The target is a MerR family transcriptional regulator from Eubacteriales, possibly a single domain of it. The site combines helical surface with neighbouring loops, and the binder is a nanobody.

Target sequence: MYKIGQFSILCRTPIKTLRYYDEINLLKPEKVDECTNYRLYTTNQLIQIHYINSLRQIGFSIKDIKSIMSGHDVGLILNSKKSELQKELIEINNKLSKLNFILDEKEEKVLMEYQAVIKNTPECIVYSKKMILPNGSSP

Starting nanobody: QVQLVESGGALVQPGGSLRLSCAASGFTSGVIGVRWYRQAPGKEREWVAGMNVNTGETSYEDSVKGRFTISRDDARNTVYLQMNSLKPEDTAVYYCNVFADKNYWGQGTQVTVSS

Predicted structure:
Amino acid sequence: MYKIGQFSILCRTPIKTLRYYDEINLLKPEKVDECTNYRLYTTNQLIQIHYINSLRQIGFSIKDIKSIMSGHDVGLILNSKKSELQKELIEINNKLSKLNFILDEKEEKVLMEYQAVIKNTPECIVYSKKMILPNGSSP
Amino acid sequence: QVQLVESGGALVQPGGSLRLSCAASGFTSGVIGVRWYRQAPGKEREWVAGMNVNTGETSYEDSVKGRFTISRDDARNTVYLQMNSLKPEDTAVYYCNVFADKNYWGQGTQVTVSS
């Protein structure tokens, strides 16, 4: 059996987090020594904490983790999280698309300025292109 | 070698009681949870009850709350399902499930509730 300090090192989980898991009935020590009140954990509980930590890392709530561990609504909870993450992925992709549009406008503005300089030199032949200026003023 | 053996399934009249047992052996890894599922003819297997092995917290499907009780005897390494006030709708094959490194299943025990 391991004291909470040794168990914390083995499972890479802060002592404060392990105490919190005990308080909320997510993971309790295998035994509390009646003489010393030390929390004692087993090697088998490394599997339990690893599983809990993996679910926390995915972003499941404590409520959802408890339901998954009891077997209640597991498929529903997992599919709901998957849908949530898929929506976040779409939102991130939309943000990237907007940023790429801004980056392309900046590149186009620089190119238009370059083409205007070339058109004003007598030795350069540049085909006319519709001049498009940004609508917004920049700081 | 992991083995789960269910027993206690029987034919019983409505309003009757049964106690299902699931004897577990061969587990060397930490058990996370113990559960009971059931499958009626032509239906999908459904969760009935579960227990977190570490904390002892239990949960139940709504239709069995107050009638069914999951419990465990650590000394005998056995999981129980006490079923009271049985209804014809409870007729199914009942499966023991142990969640550890993966899900382990028993072969099932038949419960039939009819007049």
């Amino acid at each position: 059996m391991y004291k909470i300090g040794q168990f914390s090192i083995l499972c890479r989980t802060p002592i404060k987090t392990l105490r919190y898991y005990d308080e909320i009935n997510l993971l309790k020590p295998e035994k509390v020594d009646e003489c010393t009140n030390y929390r004692l954990y087993t090697t088998n509980q490394l599997i339990q904490i690893h599983y809990i930590n993996s679910l926390r890392q995915i972003g499941f709530s404590i409520k959802d983790i408890k339901s998954i561990m009891s077997g209640h609504d597991v498929g529903l909870i997992l599919n709901s999280k998957k849908s949530e993450l898929q929506k976040e992925l779409i939102e991130i992709n939309n943000k990237l698309s907007k940023l790429n549009f801004i980056l392309d406008e900046k590149e186009e503005k620089v190119l238009m300025e370059y083409q205007a300089v070339i058109k004003n030199t007598p030795e350069c032949i540049v085909y006319s292109k519709k001049m498009i200026l940004p609508n917004g003023s920049s700081p | 070698q992991v083995q789960l053996v269910e027993s206690g399934g029987a034919l019983v009249q409505p309003g009757g009681s049964l106690r299902l047992s699931c004897a577990a052996s061969g587990f060397t890894s930490g058990v996370i949870g113990v559960r009971w599922y059931r499958q009626a003819p032509g239906k999908e297997r459904e969760w009935v009850a579960g227990m977190n092995v570490n904390t002892g917290e239990t949960s139940y499907e709504d239709s069995v709350k107050g009638r069914f009780t999951i419990s465990r005897d650590d000394a005998r390494n056995t999981v129980y399902l006490q079923m009271n006030s049985l209804k014809p709708e409870d007729t199914a094959v009942y499966y023991c499930n142990v969640f550890a490194d993966k899900n382990y299943w028993g072969q099932g025990t038949q419960v039939t509730v009819s007049s």

Numbering runs sequentially along each chain, without an antibody scheme. All structures and binding effects here are inferred by computation, not observed. Each mutant is made from, and compared with, the best design so far, called the template.

Q: Arg35 in the binder's CDR1 hydrogen-bonds to the target backbone at Ile68 and Met69 and rests against Ser70 and Gly71. What would you expect from R35Q?

A: Expect much weaker predicted binding. No reliable binding pose emerges. The shorter, neutral glutamine probably cannot reproduce the bonds this template uses.

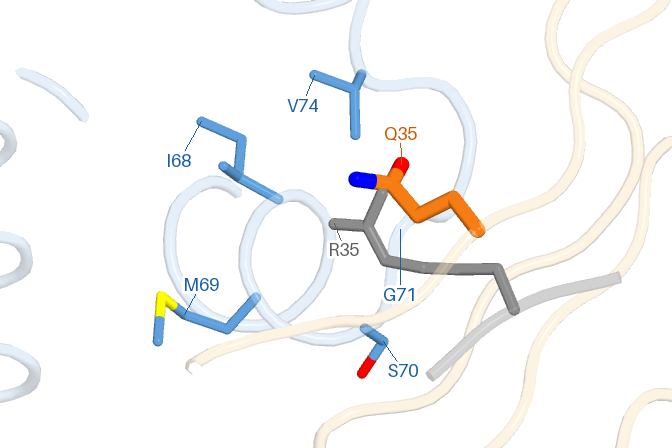
R35Q near target residues Ile68 to Gly71, with the old side chain gray, the new one orange and the target blue. In every panel, a dashed line is a polar contact in that particular model; the text counts only contacts that most of the models share.

Q: Val31 in CDR1 hydrogen-bonds through its backbone to target Gln48. Does the V31I mutant gain or lose affinity?

A: Neither; predicted affinity is about the same, and the template stays. The bond persists, as suits a contact that does not involve the side chain.

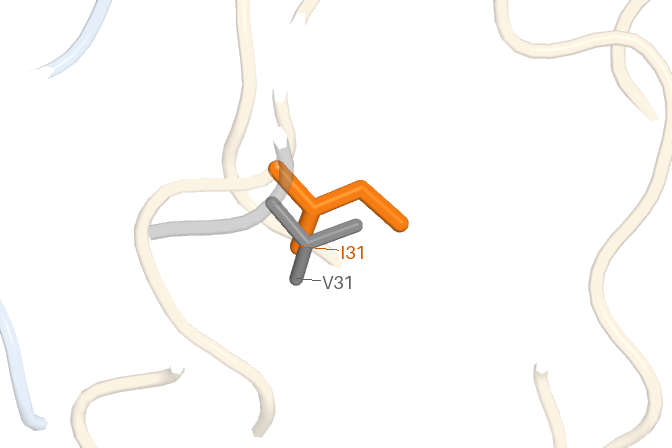
V31I, with no target residue close enough to draw.

Q: In CDR2, Met51 grazes target Ser70, while Thr55 lies against target Asn25 and Lys28. Does the M51L/T55L mutant lose affinity?

A: Yes, the model predicts a loss, with no dependable pose. Leucine may suit those polar neighbours less than threonine does, but either replacement could be responsible.

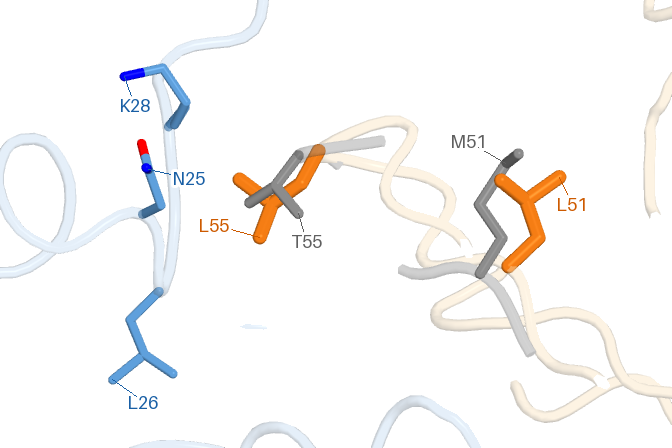
T55L and M51L, with target Asn25, Leu26 and Lys28.

Q: Ser29 in CDR1 brushes target Asn44 and Ile47. Asn54 in CDR2 contacts target Leu27 and hydrogen-bonds to the Lys28 backbone. Could S29D with N54F tighten the hold?

A: No, the predicted hold is far looser, and the pose is uncertain. Phenylalanine cannot form asparagine's side-chain hydrogen bonds, though the new charge at 29 may also matter.

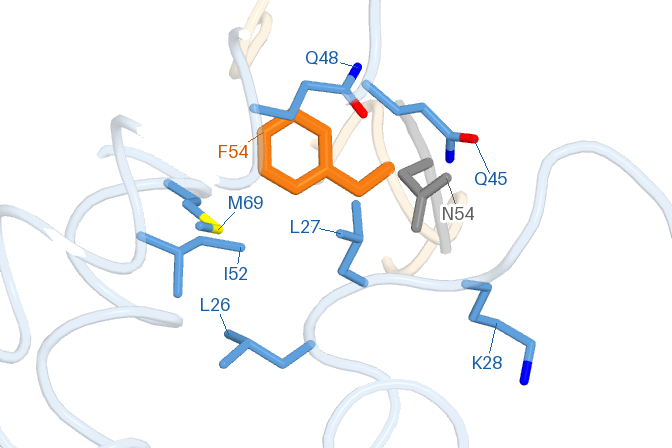
N54F among target residues including Leu27, Lys28 and Gln48.

Q: Gly33 in CDR1 scarcely reaches target Met69, and Glu57 in CDR2 forms a salt bridge with target Lys66. If G33V and E57D were made, would you call the binder stronger or weaker?

A: Stronger, by prediction, and this becomes the template. Val33 packs against Met69, while Asp57 gives up the salt bridge and touches Ser70. Binder Ile32 reaches target Ile47, binder Tyr37 bonds to target Asp73, and Arg35 trades its Ile68 and Met69 backbone bonds for one to Gly71. Added nonpolar packing plausibly helps, but neither replacement is tested alone.

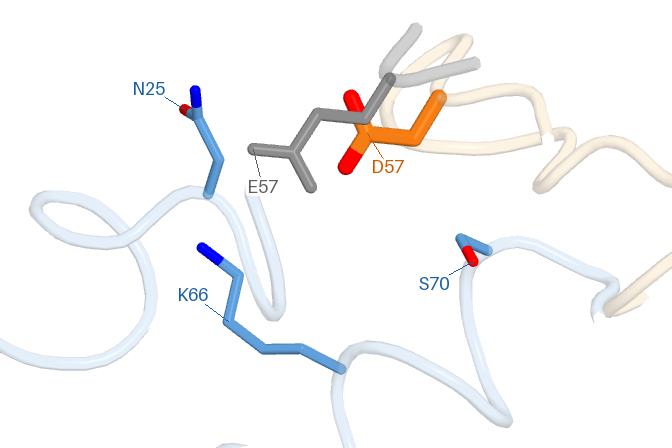
E57D with target Asn25, Lys66 and Ser70.

Q: Gly50 in CDR2 lightly touches target Ser70 and Gly71, and Phe99 in CDR3 packs against target Tyr51. What would you expect from G50I with F99Y?

A: Expect far weaker computed binding, without a convincing pose. Isoleucine may crowd the target loop, although the added hydroxyl at 99 cannot be ruled out.

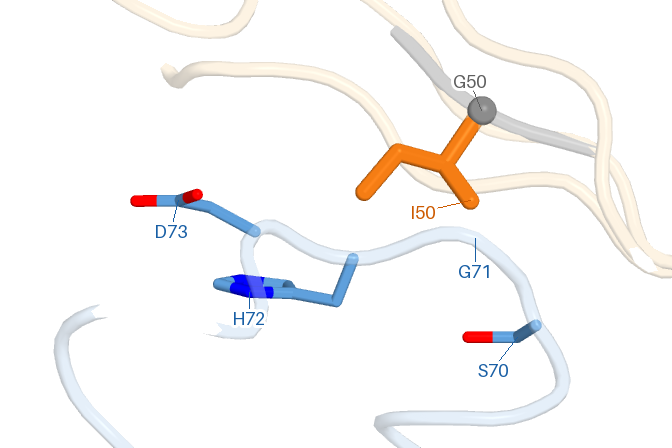
G50I laid onto the template's pose, beside target residues Ser70 to Asp73.

Q: Binder Gly50 only skims target Ser70 and Gly71. Does G50S alone gain or lose affinity?

A: It loses a great deal of predicted affinity. Ser50 hydrogen-bonds to the Ser70 backbone, and binder Arg35 and Trp47 also gain backbone bonds, but binder Ile32 loses its packing with target Ile47, Tyr51 and Met69. Even a small side chain here seems to shift the binder off its hydrophobic patch.

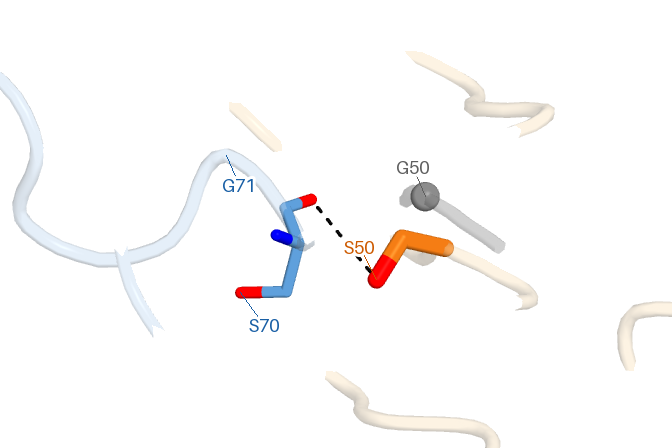
G50S with target Ser70 and Gly71.

Q: Ile32 in CDR1 nestles among target Ile47, Gln48, Tyr51 and Met69, while binder Gly50 sits by target Ser70 and Gly71. Does the I32V/G50K mutant lose affinity?

A: Yes, heavily in the model, which finds no reliable pose. Valine may underfill the patch, but a side chain at 50 could explain the loss by itself.

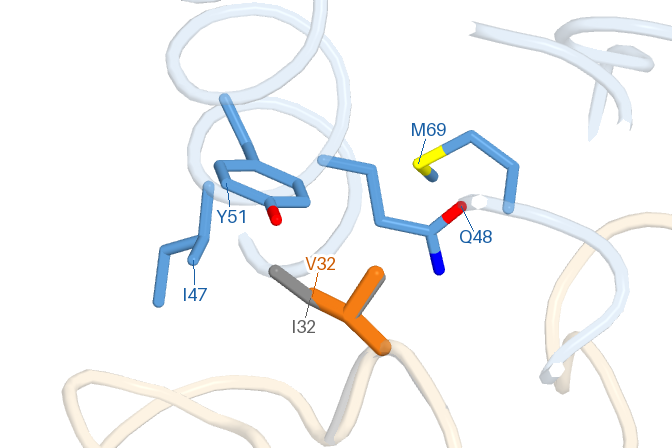
I32V laid onto the template's pose, with target Ile47, Gln48, Tyr51 and Met69.

Q: In the current template, binder Val31 makes only slight contact with target Gln48. Could V31I tighten the hold here?

A: No, the predicted hold stays similar, and the template is kept. Ile31 remains just as marginal, and binder Thr55 loses contact with target Lys28. The extra carbon apparently finds nothing to grip.

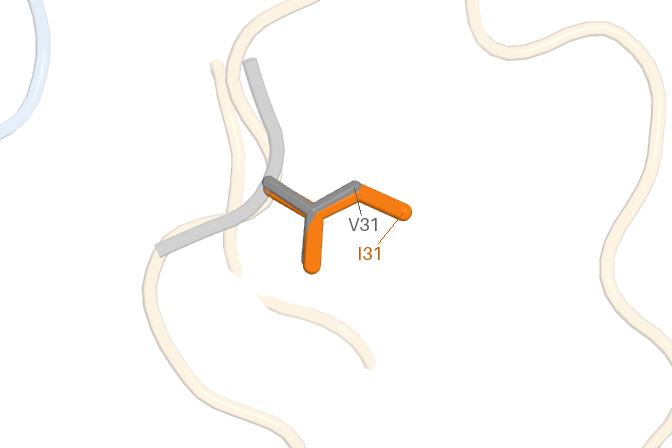
V31I, again with no target residue near enough to show.

Q: Binder Arg35 now hydrogen-bonds to the target backbone at Gly71 and His72, and Asp101 in CDR3 has no steady contact. Would R35T with D101R make a stronger or weaker binder?

A: Stronger, as computed, so both are carried forward. Thr35 only brushes Gly71, while Arg101 packs against target Ile47, presumably using its long carbon chain. Binder Asn54 and Ser59 gain packing with target Lys28 and Ser70, respectively, while binder Tyr37 and Asn52 lose hydrogen bonds. Arginine at 35 is thus dispensable in this setting, though the credit cannot be divided.

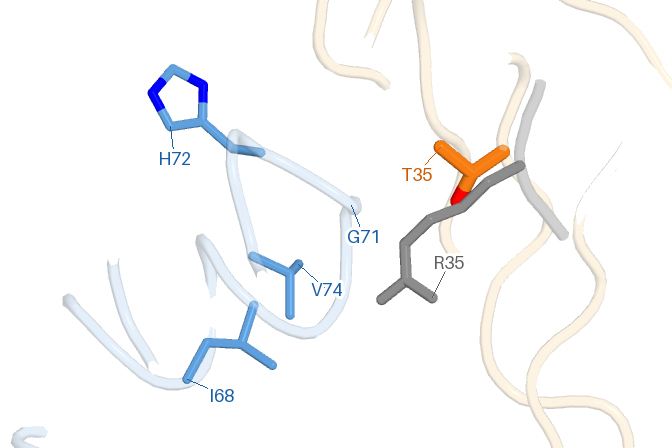
R35T with target Ile68, Gly71, His72 and Val74.

Q: Binder Thr55 rests against target Asn25 and Lys28, and binder Arg101 against target Ile47. What would you expect from T55G with R101K?

A: Expect much weaker predicted binding, with no trustworthy pose. Glycine removes a contacting side chain and may loosen CDR2, while lysine keeps arginine's charge but changes its shape. Either could be costly.

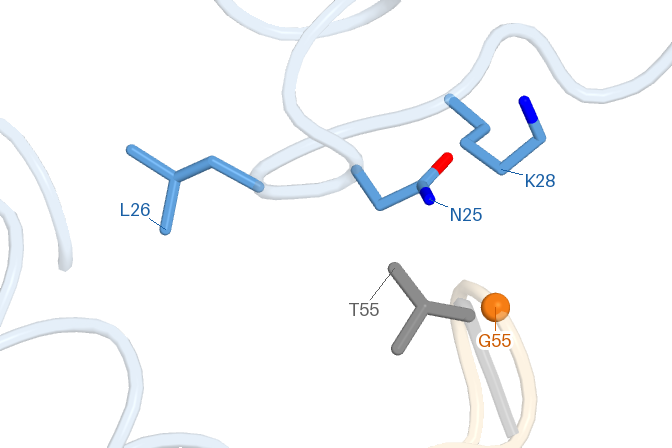
T55G laid onto the template's pose, with target Asn25, Leu26 and Lys28.

Q: Thr58 in CDR2 hardly touches target Ser70. Does the T58A mutant gain or lose affinity?

A: It loses predicted affinity. Ala58 keeps the faint contact, but neighbouring Ser59 stops packing against Ser70. Threonine may help position this strand, though the contacts explain little.

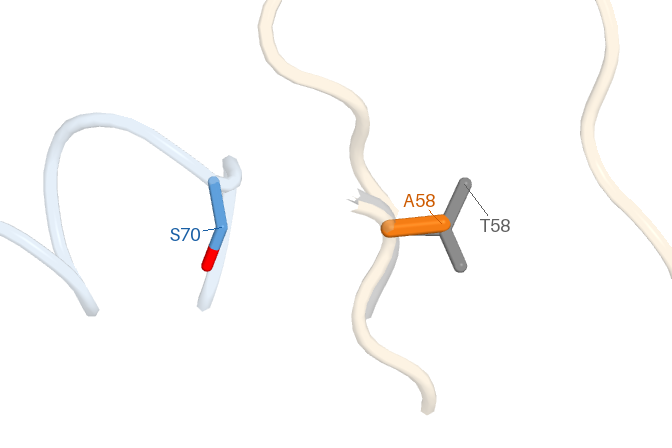
T58A beside target Ser70.

Q: Binder Ser29 grazes target Asn44, and binder Gly50 grazes target Ser70 and Gly71. Does the S29A/G50S mutant lose affinity?

A: Yes, the predicted loss is large, and no pose is well supported. G50S was already damaging alone, so this says little about alanine at 29.

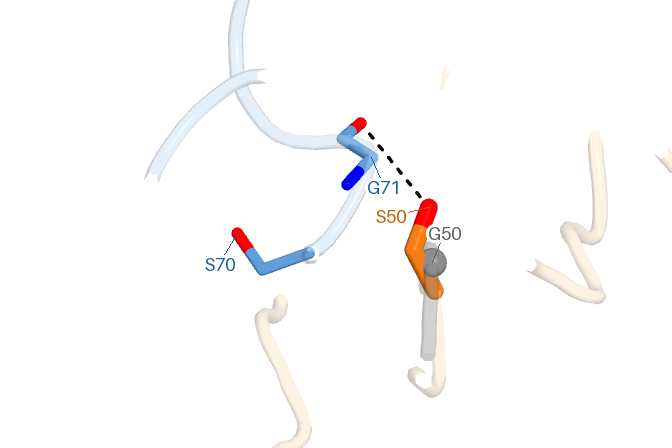
G50S next to target Ser70 and Gly71.

Q: Binder Ser29 lies at the edge of target Asn44, and Asn52 in CDR2 packs against target Met69. Could S29P with N52S tighten the hold?

A: No, the modelled hold is far looser, without a settled pose. Proline may distort CDR1, or the shorter serine may leave Met69 less covered.

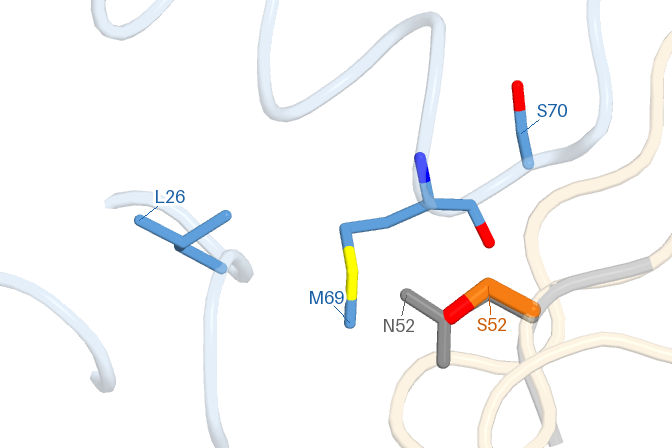
N52S laid onto the template's pose, with target Leu26, Met69 and Ser70.

Q: Val33 in CDR1 contacts target Met69. If V33H were made, would you call the binder stronger or weaker?

A: Stronger, by prediction, and it becomes the template. His33 spans Met69, Ser70 and Gly71. Binder Thr35 and Asn52 gain packing on that stretch, and binder Ser59 switches its hydrogen bond from target Ser70 to His72, although Ile32 loses target Ile47. The flat, polar ring probably suits a surface mixing methionine with exposed backbone.

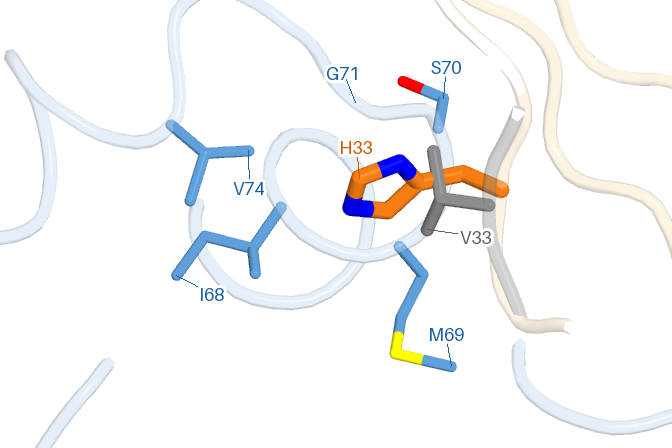
V33H with target residues Ile68 to Gly71 and Val74.

Q: Binder His33 covers target Met69, Ser70 and Gly71, while adjacent Val34 has no lasting target contact. What would you expect from H33I with V34M?

A: Expect weaker predicted binding. Ile33 reaches only Met69, and Met34 makes no steady contact. Binder Ile32 regains target Ile47, but Val31 loses its bond to target Gln48, and Ser59 reverts from target His72 to Ser70. Losing the ring is a likely cause, though Met34 may contribute.

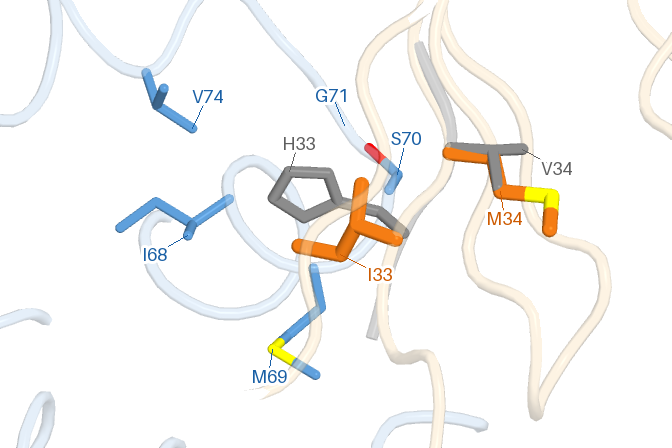
H33I and V34M, with target residues Ile68 to Gly71 and Val74.

Q: Binder Ile32 sits against target Gln48, Tyr51 and Met69. Does the I32Y mutant gain or lose affinity?

A: It loses much of its predicted affinity, and no credible pose remains. Tyrosine is probably too bulky for a space that fits isoleucine.

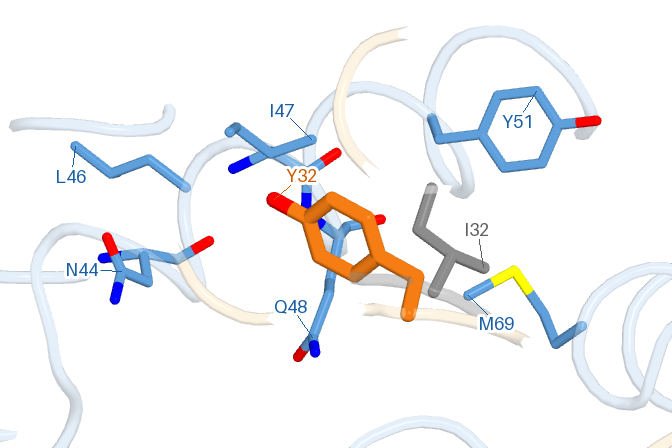
I32Y laid onto the template's pose, with target residues including Ile47, Gln48, Tyr51 and Met69.

The best design carries G33H, R35T, E57D and D101R. It is predicted to bind far better than the starting nanobody, with a confidently modelled interface.

Final nanobody: QVQLVESGGALVQPGGSLRLSCAASGFTSGVIHVTWYRQAPGKEREWVAGMNVNTGDTSYEDSVKGRFTISRDDARNTVYLQMNSLKPEDTAVYYCNVFARKNYWGQGTQVTVSS

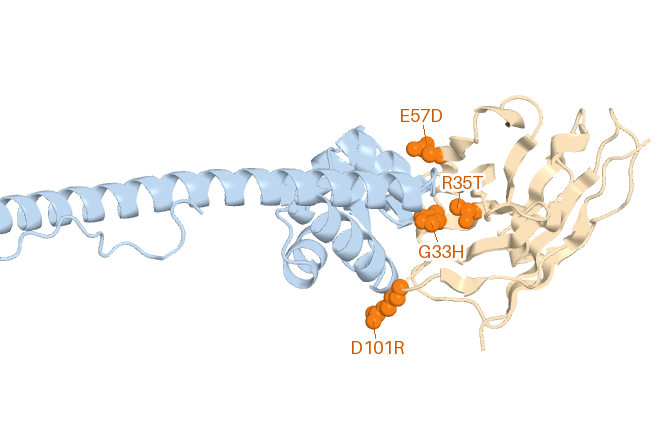
The final complex, with the target pale blue, the binder pale orange and side chains that differ from the start as orange spheres.

For the target's helical surface, the predictions favor close nonpolar packing: binder Ile32 against Gln48, Tyr51 and Met69, Phe99 against Tyr51, and the long Arg101 against Ile47. Binder position 31 contributes through its backbone and accepts valine or isoleucine.

Along target Met69 to Asp73, they favor a histidine ring at 33 and no side chain at 50, supported by Thr35, framework Trp47, Asn52, Thr58 and a hydrogen-bonding Ser59. Near target Asn25 and Lys28, the small polar Asn54 and Thr55 are worth keeping, although they were only replaced in paired mutants, as were Ser29, Asn52 and Phe99.

The clearest things to avoid are a side chain at 50 and a bulky ring at 32. The predictions also caution against chasing polar contacts: a design can improve while losing a salt bridge, and decline while gaining hydrogen bonds if its hydrophobic packing slips.